# Mutating a helical minibinder of exodeoxyribonuclease III

The surface that this binder covered on bacterial exodeoxyribonuclease III, a DNA repair enzyme, consisted mostly of loops, with aromatic side chains lying among many lysines and arginines.

Target sequence: MKIATWNVNSVRARLPRVLDWLEQERPDVALLQEIKCLDEQFPREPVEELGYNVETFGQKTYNGVAILARTAIEDVRRGMPGEAEDAQRRVIAAQVGDVLVVNCYVVNGEAVGSEKYGYKLDWLRRFTDYLASFDMREKVVVGGDFNITFDDRDVHDPKAWHEKILCSTPEREALRRAMAPGYVDSFRKFHEEGGHYSWWDFRTKGFERGLGLRIDHLLMSPPALAACSGVEIEKRYRGGEKPSDHAPVSAVLA

Starting binder, 66 residues: RTPAEERASDEAWLKQLLFDLELAKDELQELLDDADINMDNVKRKQKEIRLIQEAITALRIEMAKQ

Predicted starting complex, target first:
């Protein structure tokens, strides 16, 4: 089973890129973030024509998440327990085969010390409780845009990014607390060295300049990690016309 | 990189920024056309547009020196 995560930065704006990616890479499960559309606006027909079932949790203009799968998507859960009806649409989970997949678009936070940064940390506390509710004896994959780096290996210039947004101690500690039940950063099972990134800012010509961060992750329960035979950042999708500012990240589970 | 490759790279980058600007402007219009306007979302989008415009202006200045 191939599971991939991709912040597409508008599914409607990047539909040709998304369809090309589904055809070429053929993930069994695709976790999409920043779909930036209402559920009824999601371009279901061309995705379904490629053999994918689609479950969405979208809102207007911002945020939104989707699960695409080549097989049945079962027990769909939209949002986190106790969220208000108008809460930001950032989490969708479902059962696909023997794997529970959790798709998250974690709050960016904008700047350390901002109101949105405080919201990010509170959101992560609620997300920690949500992730703790799953059975670590089962295959669980938590994929998404976490908007957080783990350490200096994930940052092109750790000195320049020291305690900045995505790299601050409170954010990294919050992510580690969410992982405390036994989730593992699957990328680091296969890649210990730095210099691997999943996001580059367009405004600074970041991709061509190598100015990246690794903020897109596939976290795995122990059984899921044991089944995992590889993890790849698909940087080729940062090329071509009108790409997302994120690259897809994929894992293969036996 | 050759000078021709550098010019092509800058032109591709400019095209990308212009695309992102138009997308952000369309998204701002969607927010403003909503029956229930969220002003926090409007302000976020306006800030995004200004930052993209600043990047475009800076790039055009550098390209004019080529």
């Amino acid at each position: 089973m191939k599971i991939a995560t991709w912040n597409v930065n508008s599914v409607r704006a990047r539909l040709p890129r998304v369809l090309d990616w589904l055809e070429q890479e053929r993930p069994d499960v695709a976790l999409l973030q920043e779909i930036k559309c209402l559920d009824e606006q999601f371009p279901r027909e061309p995705v379904e024509e490629l053999g994918y079932n689609v479950e969405t949790f979208g809102q207007k203009t911002y945020n939104g998440v989707a699960i695409l799968a080549r097989t049945a998507i079962e027990d769909v859960r939209r949002g986190m327990p106790g969220e208000a009806e108008d809460a930001q649409r950032r989490v969708i989970a479902a059962q696909v085969g023997d794997v529970l997949v959790v798709n998250c678009y974690v709050v960016n936070g904008e700047a350390v010390g901002s109101e949105k940064y405080g919201y990010k940390l509170d959101w992560l506390r609620r997300f920690t409780d949500y992730l703790a509710s799953f059975d670590m004896r089962e295959k669980v994959v938590v994929g998404g845009d976490f908007n957080i780096t783990f350490d200096d290996r994930d940052v092109h210039d750790p000195k320049a990014w020291h305690e900045k947004i995505l790299c601050s101690t409170p954010e990294r500690e919050a992510l580690r607390r969410a992982m405390a039940p036994g989730y593992v950063d699957s990328f680091r099972k296969f890649h210990e060295e730095g210099g691997h990134y999943s996001w580059w800012d367009f405004r600074t010509k970041g991709f061509e300049r190598g100015l990246g961060l690794r903020i897109d992750h596939l976290l795995m329960s122990p059984p899921a990690l044991a089944a995992c035979s590889g993890v790849e950042i698909e940087k080729r999708y940062r090329g071509g016309e009108k790409p997302s500012d994120h690259a897809p990240v994929s894992a293969v589970l036996a | 990189r050759t000078p021709a490759e550098e010019r092509a790279s800058d032109e591709a980058w400019l095209k990308q920024l212009l695309f992102d600007l138009e997308l952000a402007k369309d998204e701002l219009q969607e927010l403003l056309d909503d029956a229930d306007i969220n002003m926090d979302n409007v302000k976020r989008k306006q800030k995004e547009i200004r930052l993209i415009q600043e990047a475009i202006t800076a790039l055009r200045i550098e390209m004019a020196k080529q």

Helix 1 of the binder ran from target K205 and F202, past A13 and R14, to T61. Helix 2 met target Y62 and R203. All structures were modeled, and the binding outcomes were predicted from them rather than measured. Each mutant was made from the best binder so far, called the reference, and compared with it.

## 1. F19L

Carrying F19L, the binder formed a weaker predicted interaction with the target than the reference did. Leucine on helix 1 still lay against target K242, but binder Q16 left target F202, and binder E27 and R44 lost their salt bridges to target K36 and E110. The aromatic ring may have helped seat the helix, and F19 was kept.

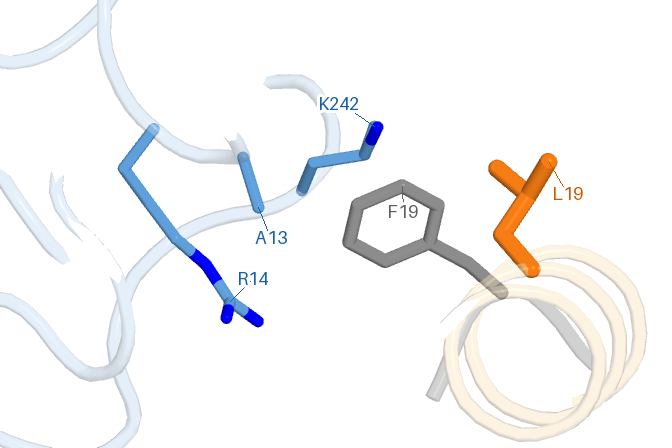
F19L near target A13, R14 and K242, with the old side chain gray, the new one orange and target residues blue. Dashes in these pictures mark polar contacts in a single prediction; the text goes by what most predictions agree on, which may be fewer bonds.

## 2. F19W

The F19W mutant, set against the reference, was predicted to be an equivalent binder. Tryptophan kept the contact with target K242 and also reached A13, while binder R44 left target K116. A larger ring apparently fitted without adding much, so F19 remained.

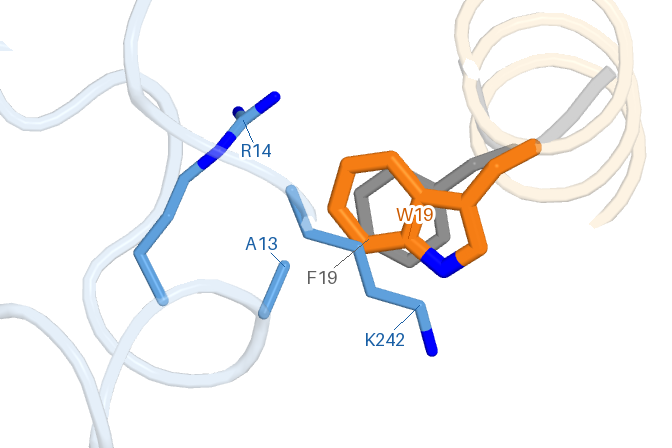
F19W beside target A13, R14 and K242.

## 3. I52Q

I52Q in the binder gave predicted binding on par with the reference and was not adopted. Both side chains, on helix 2, only grazed target R203, which may explain why a polar amide could replace a hydrocarbon.

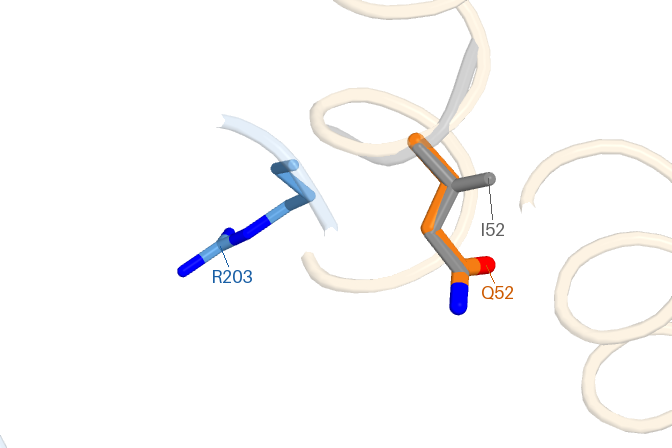
I52Q with target R203.

## 4. N41Y

After N41Y, the binder was expected to bind more tightly. Asparagine on helix 2 had rested against target Y62 and formed a backbone hydrogen bond with it. Tyrosine preserved these contacts and added a hydrogen bond to target Q59, so its longer reach along this loop probably supplied the gain. This mutant became the reference.

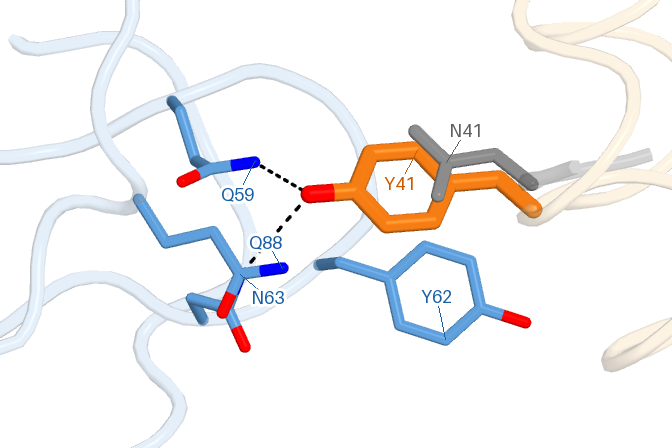
N41Y among target Q59, Y62, N63 and Q88.

## 5. A55V

With A55V, the binder formed a stronger modeled interaction than the reference. Both residues on helix 2 touched target R203, although binder L17 lost its contact with that arginine in the mutant. Valine's branched side chain may have covered the hydrocarbon stem of the arginine better than alanine's methyl group. The reference now carried N41Y+A55V.

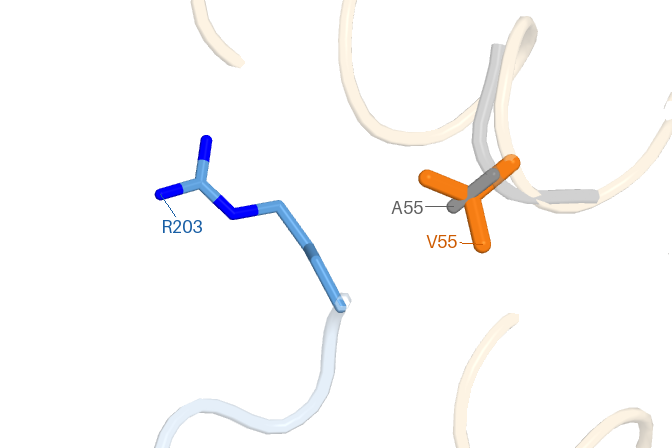
A55V beside target R203.

## 6. R44L

The R44L mutant was computed to bind about as well as the reference. In that reference, R44 on helix 2 lay against target K116, a like charge. Leucine touched target Y62 instead, and binder K47 gained a salt bridge to target E110, but binder D40 lost its bridge to target K116. These changes may have offset each other, and R44 stayed.

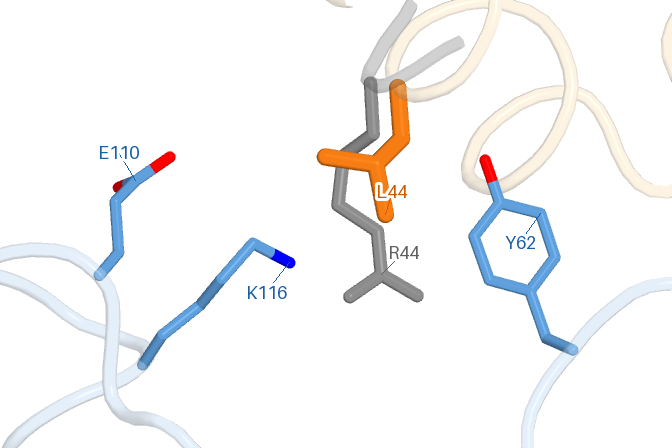
R44L with target Y62, E110 and K116.

## 7. R44Y

R44Y in the binder left predicted affinity level with the reference. Tyrosine stayed against target K116 without arginine's positive charge. Again binder K47 paired with target E110 while binder D40 parted from target K116, an exchange that seemingly brought no net benefit. The mutation was set aside.

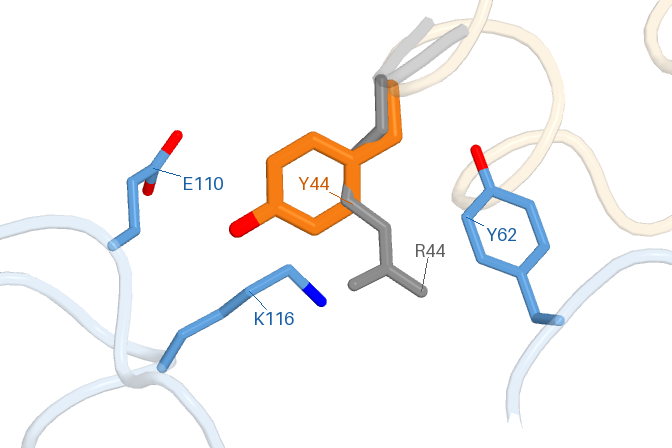
R44Y near target Y62, E110 and K116.

## 8. L23K

After L23K, the binder was predicted to bind far more loosely. Leucine on helix 1 had made a nonpolar contact with target A13, whereas lysine placed a positive charge near target R14 and K36. Salt bridges from binder K15 to target E241 and from binder D40 to target K116 also disappeared. Repulsion together with lost packing probably caused the large penalty, and L23 was retained.

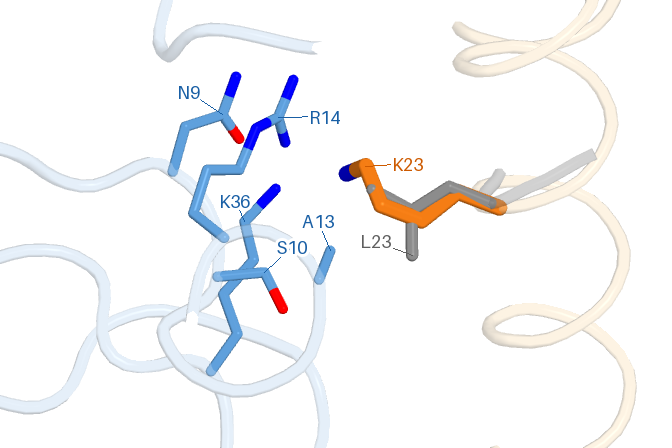
L23K among target N9, S10, A13, R14 and K36.

## 9. R1M

Carrying R1M, the binder roughly matched the reference in computed affinity. Arginine, in the binder's terminal loop, had paired with target E208 but also approached the positive target K205. Methionine made no lasting contact, and binder S9 lost its hydrogen bond to target E208. Attraction and repulsion were perhaps removed in similar measure, and R1 stayed.

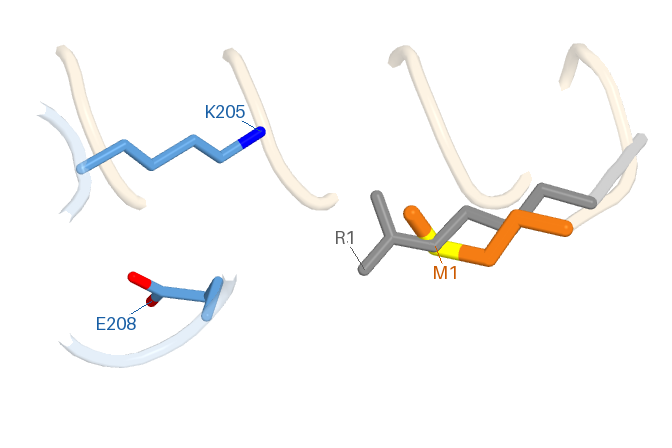
R1M with target K205 and E208.

## 10. R44K

The R44K mutant, compared with the reference, was an equivalent binder in the predictions. Lysine moved away from target K116, touched Y62 and formed a salt bridge with E110. Binder D40 once more lost its bridge to target K116, possibly canceling the benefit. The reference was unchanged.

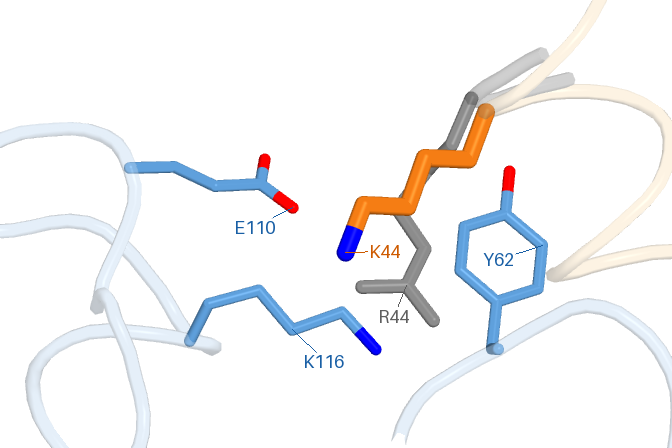
R44K beside target Y62, E110 and K116.

## 11. F19V

F19V gave a poorer predicted binder than the reference and was discarded. Valine still touched target K242, so the contacts alone did not explain the decline. Together with the leucine and tryptophan mutants, it suggested that this position needed the broad face of an aromatic ring.

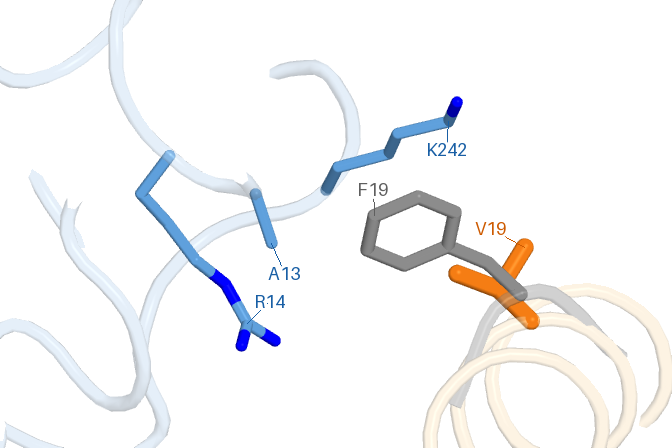
F19V with target A13, R14 and K242.

## 12. D20E

After D20E, the modeled binding was tighter. Both acids on helix 1 formed a salt bridge with target R14 and rested against F202, so no new partner accounted for the gain. Glutamate's extra methylene group may have allowed better geometry for the same interactions. The reference became D20E+N41Y+A55V.

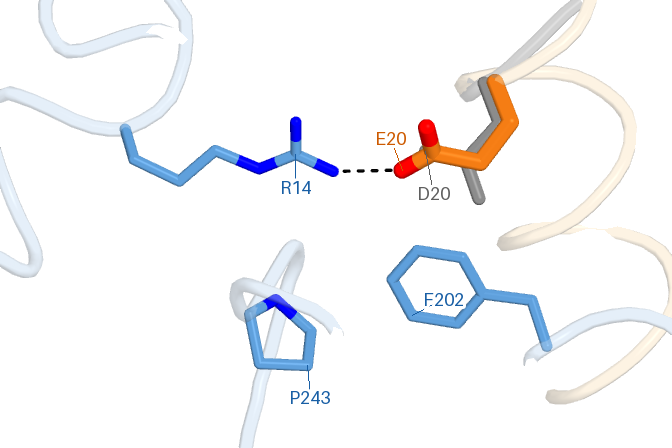
D20E near target R14, F202 and P243.

## 13. K45A

With K45A, the predicted interaction matched that of the reference. Alanine on helix 2 kept the backbone hydrogen bond to target Y62 but gave up lysine's packing there, and binder Y41 lost its own backbone bond to that residue. Removing a positive charge near target K36 may have compensated. The mutation was not carried forward.

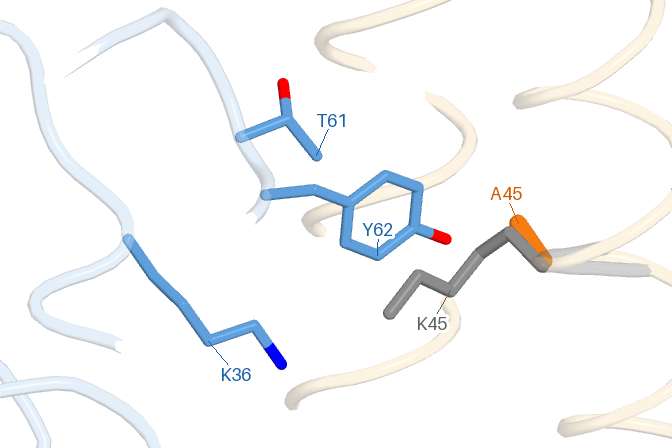
K45A beside target K36, T61 and Y62.

## 14. K15H

The K15H mutant, set against the reference, was expected to bind about equally well. Lysine on helix 1 had formed a salt bridge with target E241, while histidine found no stable partner. That bridge apparently contributed little, as is common when water competes for charged groups. K15 remained.

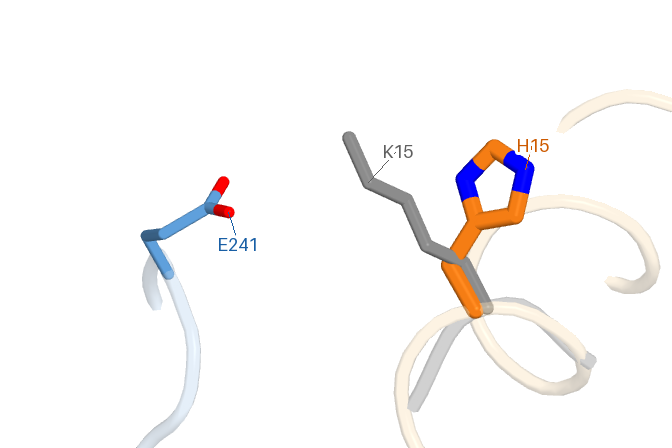
K15H with target E241.

## 15. D10N

D10N in the binder was on par with the reference in predicted affinity and was not adopted. The salt bridge from helix 1 to target K205 became a hydrogen bond, suggesting that a neutral amide was an adequate partner for this lysine.

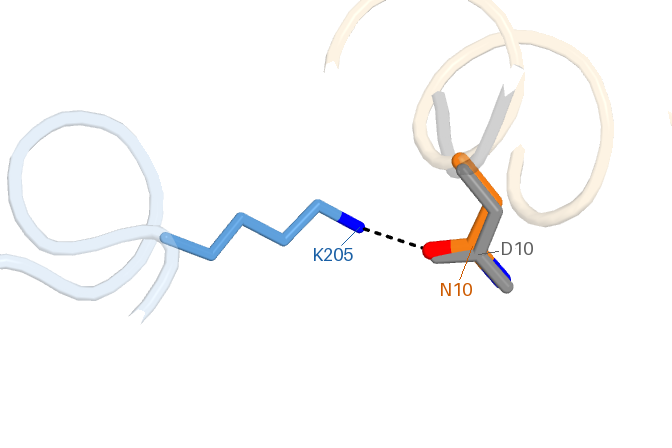
D10N beside target K205.

## 16. L51N

After L51N, the binder was computed to bind much as before. Leucine on helix 2 had leaned on target R203, which asparagine scarcely reached. This contact therefore seemed dispensable, although the reference kept L51.

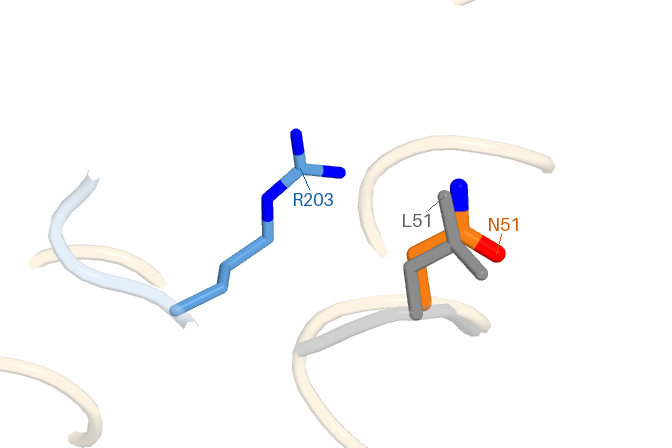
L51N near target R203.

## 17. E20W

Carrying E20W, the binder formed a weaker predicted interaction than the reference. Tryptophan spread across target N9, R14, F202 and D245 but could not form the salt bridge to R14. Binder I52 also gained contact with target F202 as binder Q16 lost it. Wider packing apparently failed to replace charge pairing in this largely polar site, and E20 was kept.

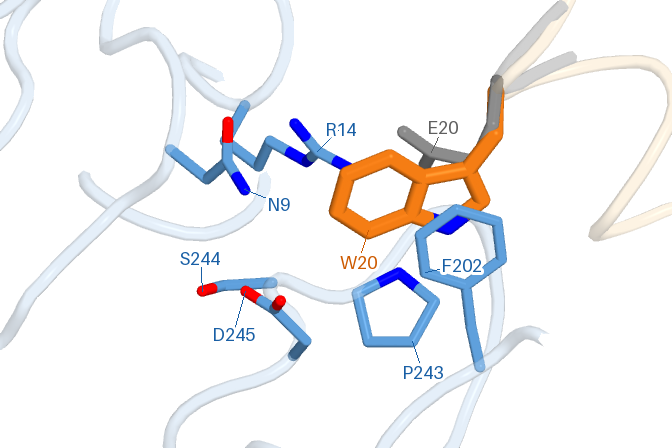
E20W among target N9, R14, F202, P243, S244 and D245.

## 18. D40N

The D40N mutant was predicted to be about equivalent to the reference, which stayed in place. Aspartate on helix 2 had paired with target K116, whereas asparagine made no persistent contact. This bridge thus seemed to matter little, so its loss may not fully explain the lack of gain at binder position 44.

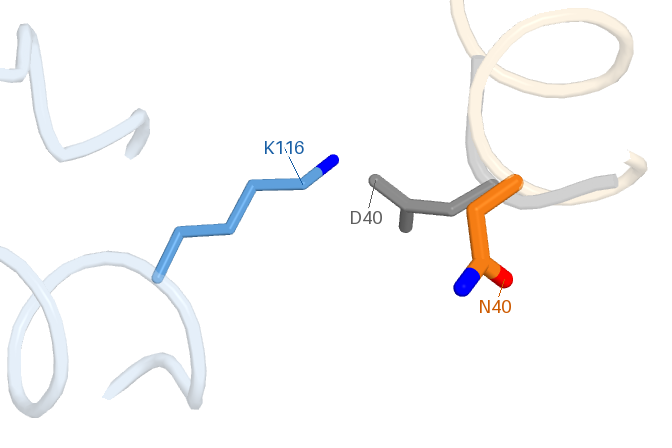
D40N with target K116.

## What the target wants from a binder

The best design was D20E+N41Y+A55V. It had a confidently modeled interface and was predicted to bind far better than the starting binder.

Final sequence: RTPAEERASDEAWLKQLLFELELAKDELQELLDDADINMDYVKRKQKEIRLIQEVITALRIEMAKQ

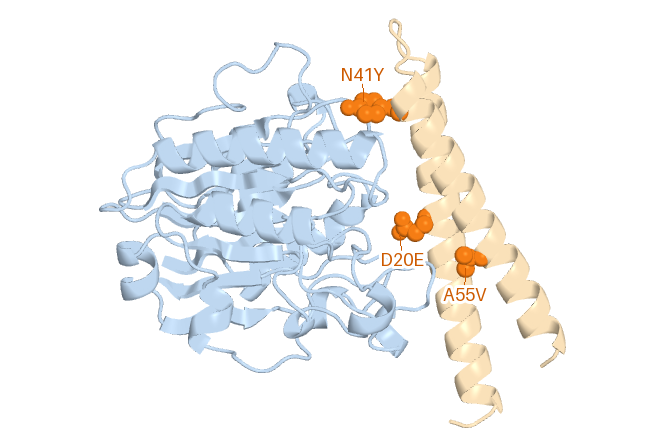
The final complex, with the target pale blue, the binder pale orange and the side chains changed by D20E+N41Y+A55V as orange spheres.

On binder helix 1, the predictions favored an aromatic ring at position 19 against target K242, glutamate at 20 to pair with target R14, and nonpolar leucine at 23 against target A13. On helix 2, they favored tyrosine at 41, reaching target Q59 and Y62, and valine at 55 against target R203. Each improvement enlarged a side chain while preserving its existing partners. Binder W13, E27, E30 and L31 also lined the interface, but their importance was not tested.

Binder positions 1, 10, 15, 40, 44, 45, 51 and 52 tolerated the individual mutations tried, without predicted gain. The predictions argued against smaller aliphatic residues at 19, against trading the acid at 20 for a bulky ring, and most strongly against a positive charge at 23, beside target R14 and K36.